Biochemist: The target is the ribosome assembly RNA-binding protein YhbY from Gammaproteobacteria: MKLSKYCYNYIMNINLSKKKLLRGQGHKLKPIITISDKGLSEALINEFEKTIDHHELIKIRIRNSDKKSRIKTLEELCQITKSYLISSIGNTALIFRKNSKPTEKTE

The starting antibody Fv, numbered sequentially along each chain, is: VH: QVQLVQSGAEVKKPGSSVKVSCKASGYINTRRFINWVRQAPGQGLEWMGRVRLETGYPDYAEKFKKRVTITADKSTSTAYMELSSLRSEDTAVYYCARLATPGSPRAYWGQGTLVTVSS VL: EIVLTQSPDFQSVTPKEKVTITCSANSAVDDMYWYQQKPDQSPKLWVHGTSNLASGVPSRFSGSGSGTDFTLTINSLEAEDAATYYCHHEDGSLQTFGGGTKVEIK

This is the structural model for those sequences.
Amino acid sequence: MKLSKYCYNYIMNINLSKKKLLRGQGHKLKPIITISDKGLSEALINEFEKTIDHHELIKIRIRNSDKKSRIKTLEELCQITKSYLISSIGNTALIFRKNSKPTEKTE
Amino acid sequence: QVQLVQSGAEVKKPGSSVKVSCKASGYINTRRFINWVRQAPGQGLEWMGRVRLETGYPDYAEKFKKRVTITADKSTSTAYMELSSLRSEDTAVYYCARLATPGSPRAYWGQGTLVTVSS
Amino acid sequence: EIVLTQSPDFQSVTPKEKVTITCSANSAVDDMYWYQQKPDQSPKLWVHGTSNLASGVPSRFSGSGSGTDFTLTINSLEAEDAATYYCHHEDGSLQTFGGGTKVEIK
């Protein structure tokens, strides 16, 4: 069974009260990462990881031309990074991940 | 000094499956991807897919999507590639690799695993 | 989806002469990577970010290009440069390799 059926909400639940709080906190945020039509490169994913490790709640922009593609890209991003989609408005999305203690260090 | 060490050569019959392992040793960043690339005799490099060790989430080349399963075990820093319904044209050396990307200009390739599909 | 076309497929070149290998993308890309592979060996990173030589690569090699057209050049071929060279680009989650250019000493 492939992980494509895997959904972040299915594994890590966030209650409605917390989701509402995060939406309120997020409406003032400006997008700090843009996903281009080139999609989810390793460089983009690494930038996202550093950013969400630091802020926990971030707003991103997705430049895919059609809505269905933007939603698919968001679902993939959240699955690959184990993050939670809080809201999606137009070309932007609000994403949350509780800060963890990652093993840092690259060569 | 990251090293990628692959499982040994295999001889398989048509219609069977093969599972190749790729263990990362030395310092490893589990947020990086392990890619699978094969090379048939006398042919070029063909990307099959990748997996992120940190999450186990795979991406697949469209050509292989129906027959390949790529997995990861974060606790052992090992990636796996399983190719099913083997045919003679699947005879190739299978490599695992961390490819160079913007901001990470180093690459590491496993030694390769020869998979021979013959009756 | 990006497709990379390398040219030529094969070159047999006299020592000390210039080798030019091209890699053409079917649409514009912002960078290109190159790998060198010798027989019975794994590929090695040779050029990253279009023009930056990987560690240990001799200065007789250079990479250049932009848009759809990229080149790898050996300004004076040495015997140890006989190998197959592959261009590579990351297209979102997809990894794309050119078909390769085999370089031999004449």

Structural biologist: All structures and outcomes here are computed by comparing predicted interfaces, and none is measured.

Biochemist: What does light Q95→D do?

Structural biologist: Light Q95, in CDR-L3, has no lasting target contact. Predicted binding is about the same, so the start remains our reference. The aspartate makes no contact either, although the pose shifts and heavy R31 moves from target D53 toward I80.

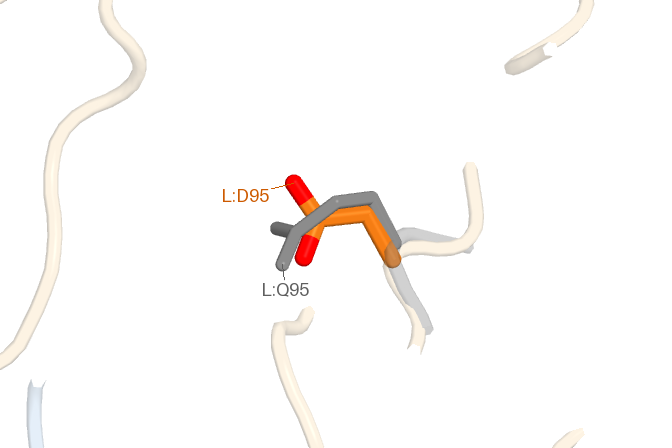
Light Q95→D, with the old binder overlaid on the new pose, the old side chain gray and the new orange; target residues, blue in close-ups, are too distant to appear. Throughout, dashed lines are the polar contacts of just the one model drawn; the description keeps to bonds found in a majority of the models.

Biochemist: And heavy P58→A/light V29→I/light D31→N?

Structural biologist: These residues, in CDR-H2 and CDR-L1, don't steadily touch the target. The modelled interface improves, and this becomes the reference. Their replacements make no contacts, while light D30 loses its salt bridge to target K38 and heavy T55 leaves target I80. That doesn't explain the gain, and no single change can take credit.

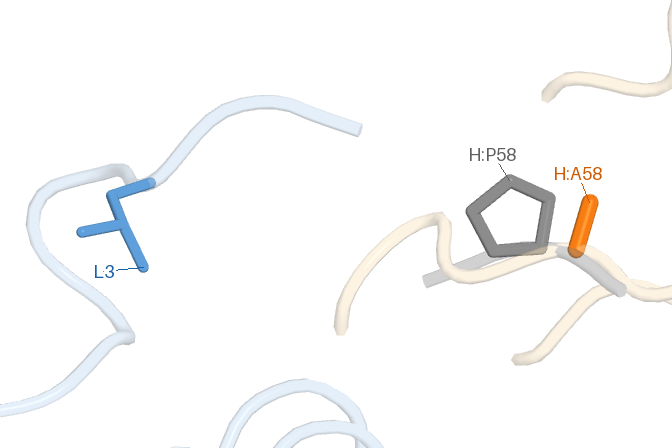
Heavy P58→A, with target residue L3.

Biochemist: How about heavy T55→G/heavy T101→S/light G92→L?

Structural biologist: Heavy T55 rests against target K82, heavy T101 against target E42, and light G92 grazes the target's K38–S41 loop. Predicted binding is much weaker. No reliable pose emerges, and this design alone can't separate the three effects.

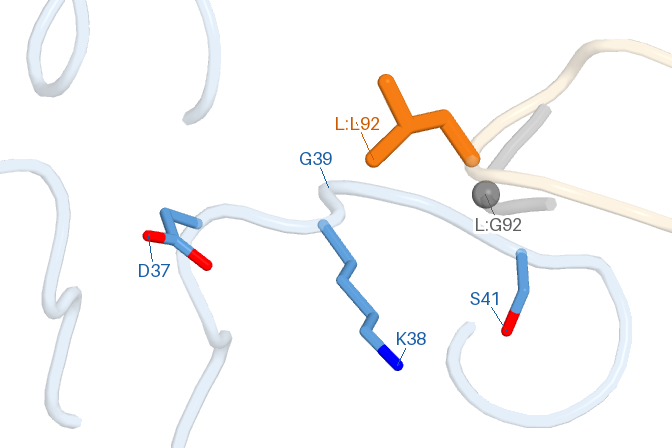
Light G92→L, with target D37, K38, G39 and S41.

Biochemist: What happens with heavy Y57→F/heavy A58→T/light I29→V?

Structural biologist: Only heavy Y57, in CDR-H2, contacts the target, at Q79 and I80. The design scores level with the reference and isn't kept. Phenylalanine holds both contacts and adds target E76, suggesting the hydroxyl is dispensable.

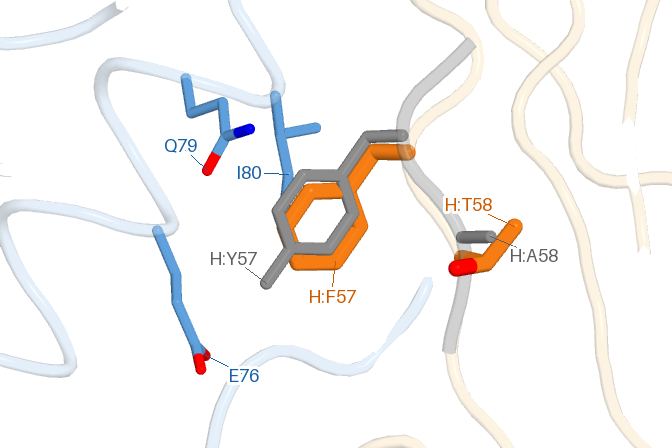
Heavy Y57→F/A58→T, with target E76, Q79 and I80.

Biochemist: And light I29→V alone?

Structural biologist: Light I29 has no regular partner on the target. Predicted binding is essentially unchanged, so isoleucine stays. Valine also makes no contact, and this position probably contributes little to the earlier gain.

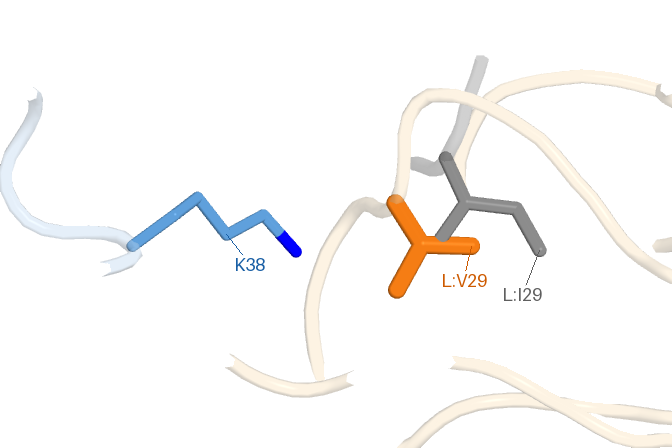
Light I29→V, with target K38.

Biochemist: What about heavy R31→K?

Structural biologist: This CDR-H1 arginine forms salt bridges with target E49 and D53, touches target T103 and lies near the target's positive R97. The modelled interface holds steady, and the reference stands. Lysine drops the threonine contact but keeps both bridges, so either positive side chain seems to serve.

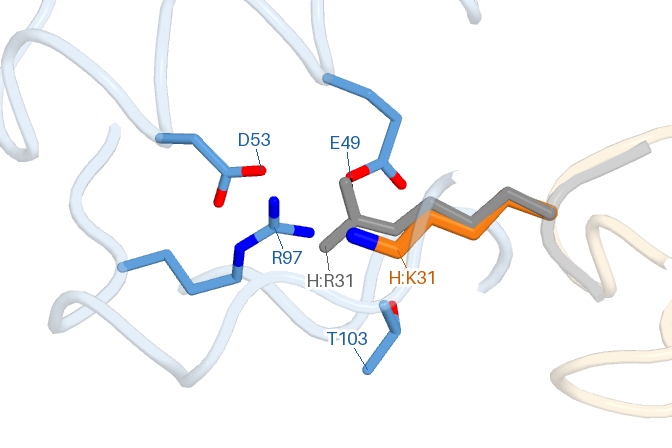
Heavy R31→K, with target E49, D53, R97 and T103.

Biochemist: How does heavy T55→F/heavy R98→Y/light D91→W fare?

Structural biologist: Heavy T55 meets target K82, heavy R98 pairs with target E107, and light D91 brushes target K38. This is a far poorer predicted binder, with no dependable pose. Added bulk or the lost salt bridge could be responsible, but the changes aren't separated.

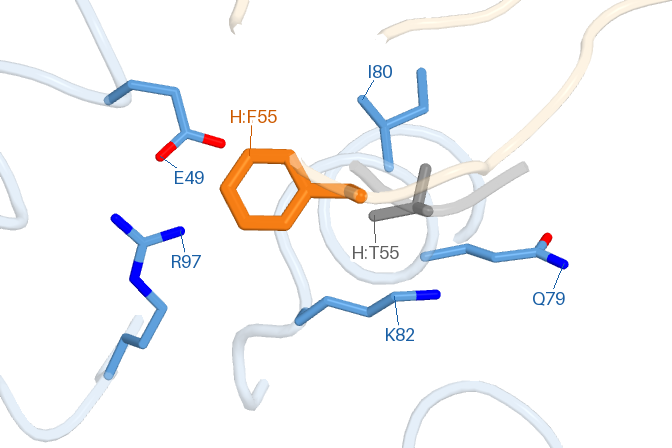
Heavy T55→F, with target E49, Q79, I80, K82 and R97.

Biochemist: What does light G92→L do by itself?

Structural biologist: That CDR-L3 glycine skims target K38 through S41. The design scores far below the reference and can't be placed with confidence. Leucine alone is thus enough for a loss like that of the earlier combination containing it. Perhaps it crowds the target loop, or CDR-L3 needs glycine's backbone freedom.

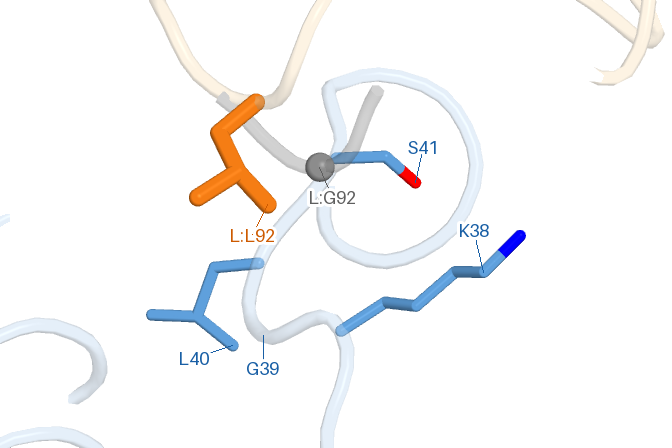
Light G92→L, with target K38, G39, L40 and S41.

Biochemist: And heavy F33→H?

Structural biologist: Heavy F33, in CDR-H1, lies against target E42 and I45, and its backbone hydrogen-bonds to that glutamate. The modelled interface deteriorates sharply, leaving no trustworthy pose. Histidine has the same backbone, so I suspect its smaller, more polar ring suits the hydrophobic surface at target I45 poorly.

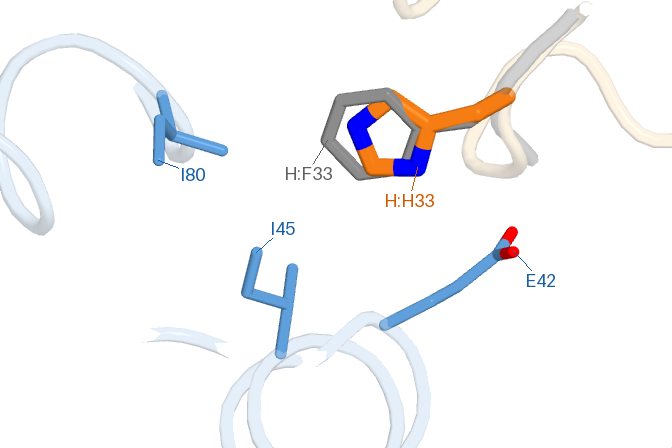
Heavy F33→H overlaid on the earlier design's pose, with target E42, I45 and I80.

Biochemist: What about heavy R31→D?

Structural biologist: The arginine bridges to target E49 and D53. Predicted binding becomes far weaker, and no convincing pose is found. Aspartate would face two carboxylates with a negative charge of its own. Since lysine is tolerated, charge is the likely cause, though shorter reach may matter too.

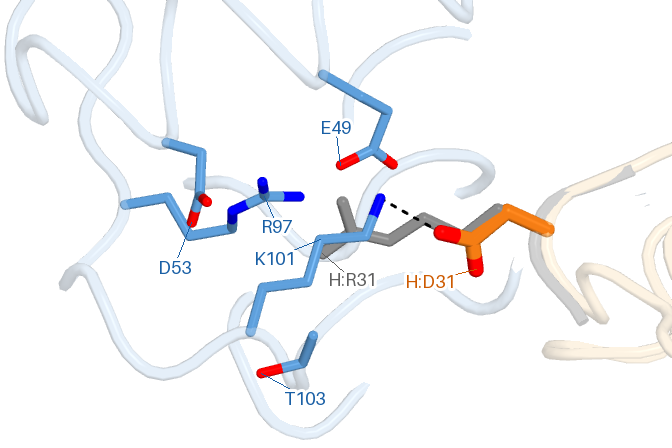
Heavy R31→D, with target E49, D53, R97, K101 and T103.

Biochemist: And heavy R52→Y?

Structural biologist: Heavy R52, in CDR-H2, touches target E49 and I80, making a salt bridge to the first and a hydrogen bond to the second's backbone. Predicted binding is stronger, giving a new reference. Tyrosine touches both, hydrogen-bonds to target E49 and also reaches target I45. Its ring probably covers the isoleucines better while retaining a polar link. Elsewhere, heavy T55 regains target I80, and heavy R32 trades its bridge with target E42 for a hydrogen bond to target N46.

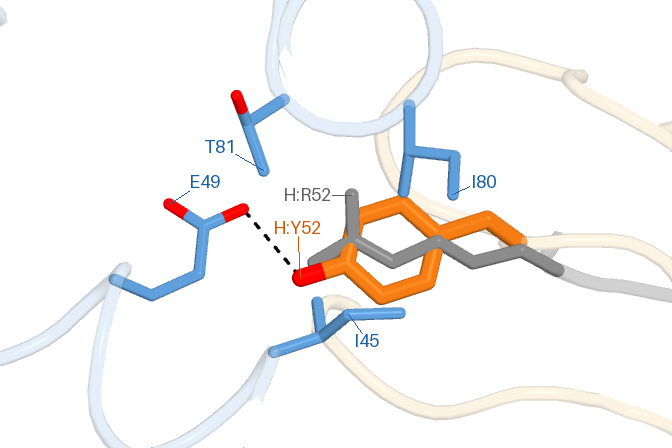
Heavy R52→Y, with target I45, E49, I80 and T81.

Biochemist: What follows from heavy Y52→N?

Structural biologist: The tyrosine spans target I45, E49 and I80. This design is a much poorer predicted binder. Asparagine only grazes target I80, and heavy R31 loses its bridge to target D53, although heavy R32 recovers target E42. A short polar group apparently can't cover the surface that tyrosine or arginine reaches.

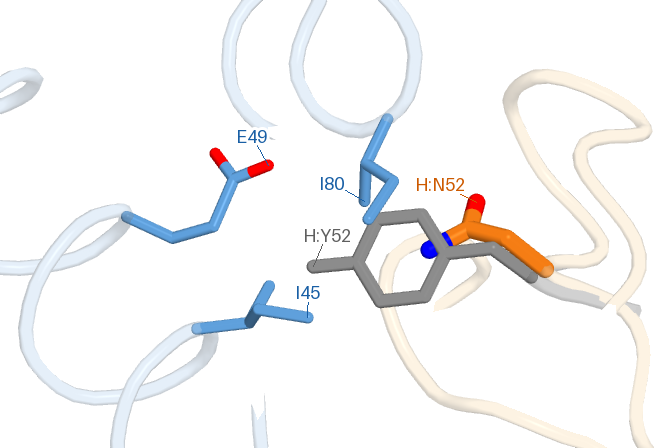
Heavy Y52→N, with target I45, E49 and I80.

Biochemist: How about heavy N29→H/R31→W/Y57→M?

Structural biologist: Heavy N29 touches target E107, heavy R31 pairs with target E49 and D53, and heavy Y57 leans on target Q79 and I80. The design scores below the reference. Histidine and tryptophan find no stable partners, while methionine meets target E76 and Q79. The pose shifts, forming other salt bridges but breaking the hydrogen bonds from heavy F33 and Y52. Losing the charge at heavy 31 may contribute, though that isn't isolated.

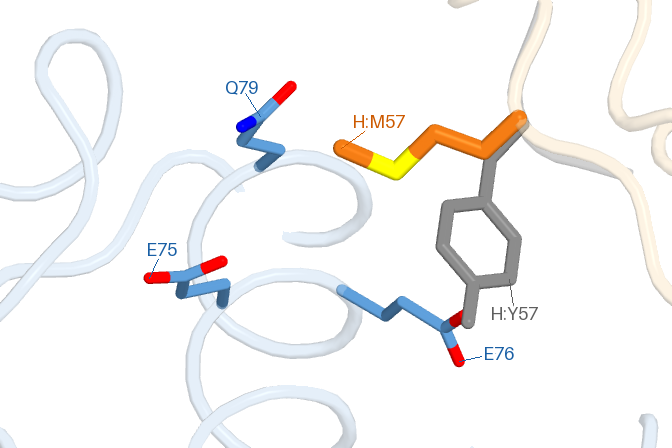
Heavy Y57→M, with the old binder overlaid on the new pose and target E75, E76 and Q79.

Biochemist: And heavy T101→S alone?

Structural biologist: This CDR-H3 threonine sits against target E42. Predicted binding hardly moves, so threonine stays. Serine hydrogen-bonds to the same glutamate, suggesting the methyl group matters little.

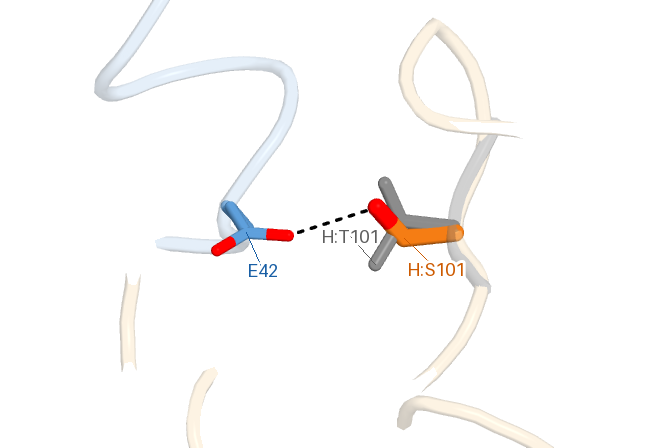
Heavy T101→S, with target E42.

Biochemist: What does light G92→W do?

Structural biologist: The glycine lightly touches target K38, L40 and S41. The modelled interface deteriorates. Tryptophan settles against target K38 and G39, but heavy R50 loses its hydrogen bond to the backbone of target L40. Leucine costs more against its own reference, so size alone isn't the explanation. Both may disturb the fit, with tryptophan's contacts partly compensating.

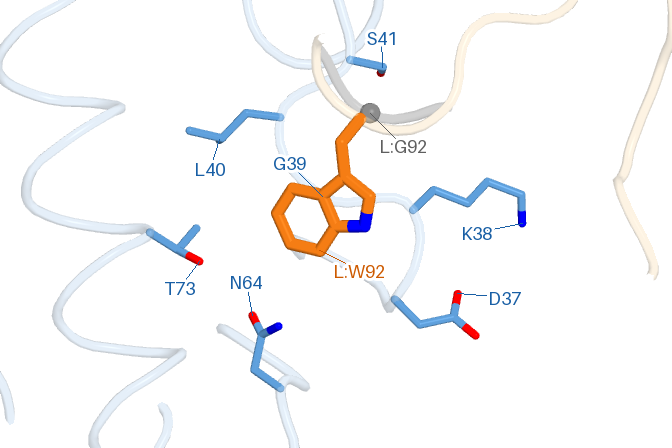
Light G92→W, with target residues including K38, G39, L40 and S41.

Biochemist: And heavy A100→Y?

Structural biologist: Heavy A100, in CDR-H3, has no persistent target contact. The design scores above the reference and replaces it. Tyrosine doesn't engage the target either. However, heavy F33 gains target I80, and the backbone of heavy N29 hydrogen-bonds to target E107. Heavy R32 now rests on target N46 without its hydrogen bond, and heavy R50 loses its bond to target L40. The benefit may be indirect, through loop shape, but the contacts don't settle it.

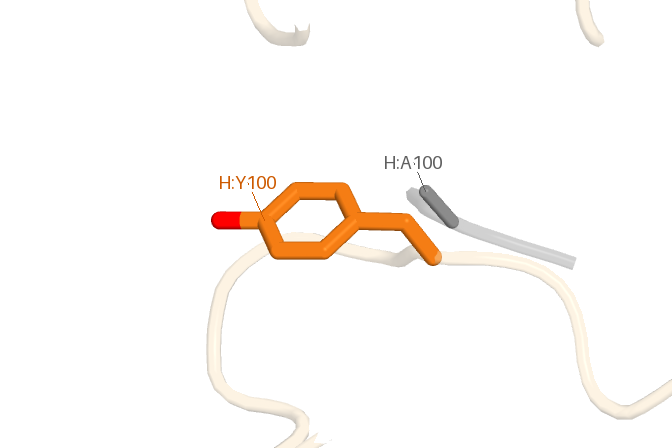
Heavy A100→Y, with no target residue near enough to show.

Biochemist: Which design is best overall?

Structural biologist: That one, a far better predicted binder than the start, with a confidently modelled interface. It carries heavy R52→Y/P58→A/A100→Y and light V29→I/D31→N: VH: QVQLVQSGAEVKKPGSSVKVSCKASGYINTRRFINWVRQAPGQGLEWMGRVYLETGYADYAEKFKKRVTITADKSTSTAYMELSSLRSEDTAVYYCARLYTPGSPRAYWGQGTLVTVSS VL: EIVLTQSPDFQSVTPKEKVTITCSANSAIDNMYWYQQKPDQSPKLWVHGTSNLASGVPSRFSGSGSGTDFTLTINSLEAEDAATYYCHHEDGSLQTFGGGTKVEIK

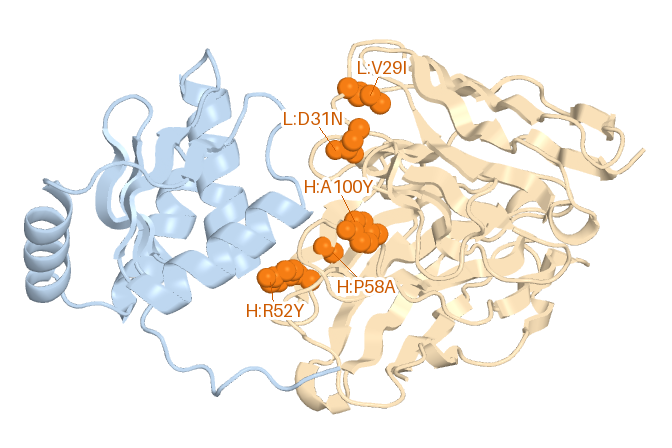
The whole final complex, with the target pale blue, the binder pale orange and side chains that differ from the start as orange spheres.

Biochemist: So what does this target want from a binder?

Structural biologist: The predictions favor an interface carried by the heavy chain. At its centre, heavy F33 and Y52 cover target I45 and I80 while hydrogen-bonding to target E42 and E49, respectively. Heavy 31 suits arginine or lysine, facing target E49 and D53. Heavy 57 accepts tyrosine or phenylalanine against target Q79 and I80, and heavy 101 takes threonine or serine beside target E42. Heavy T55 meets target I80 through K82, and heavy Y27, R98 and Y108 hold the target's tail at E107, though none of these is tested alone. Tyrosine is favored over alanine at heavy 100 despite making no direct contact.

The predictions also favor keeping glycine at light 92, and avoiding a negative charge at heavy 31, histidine at heavy 33 and a short polar side chain at heavy 52.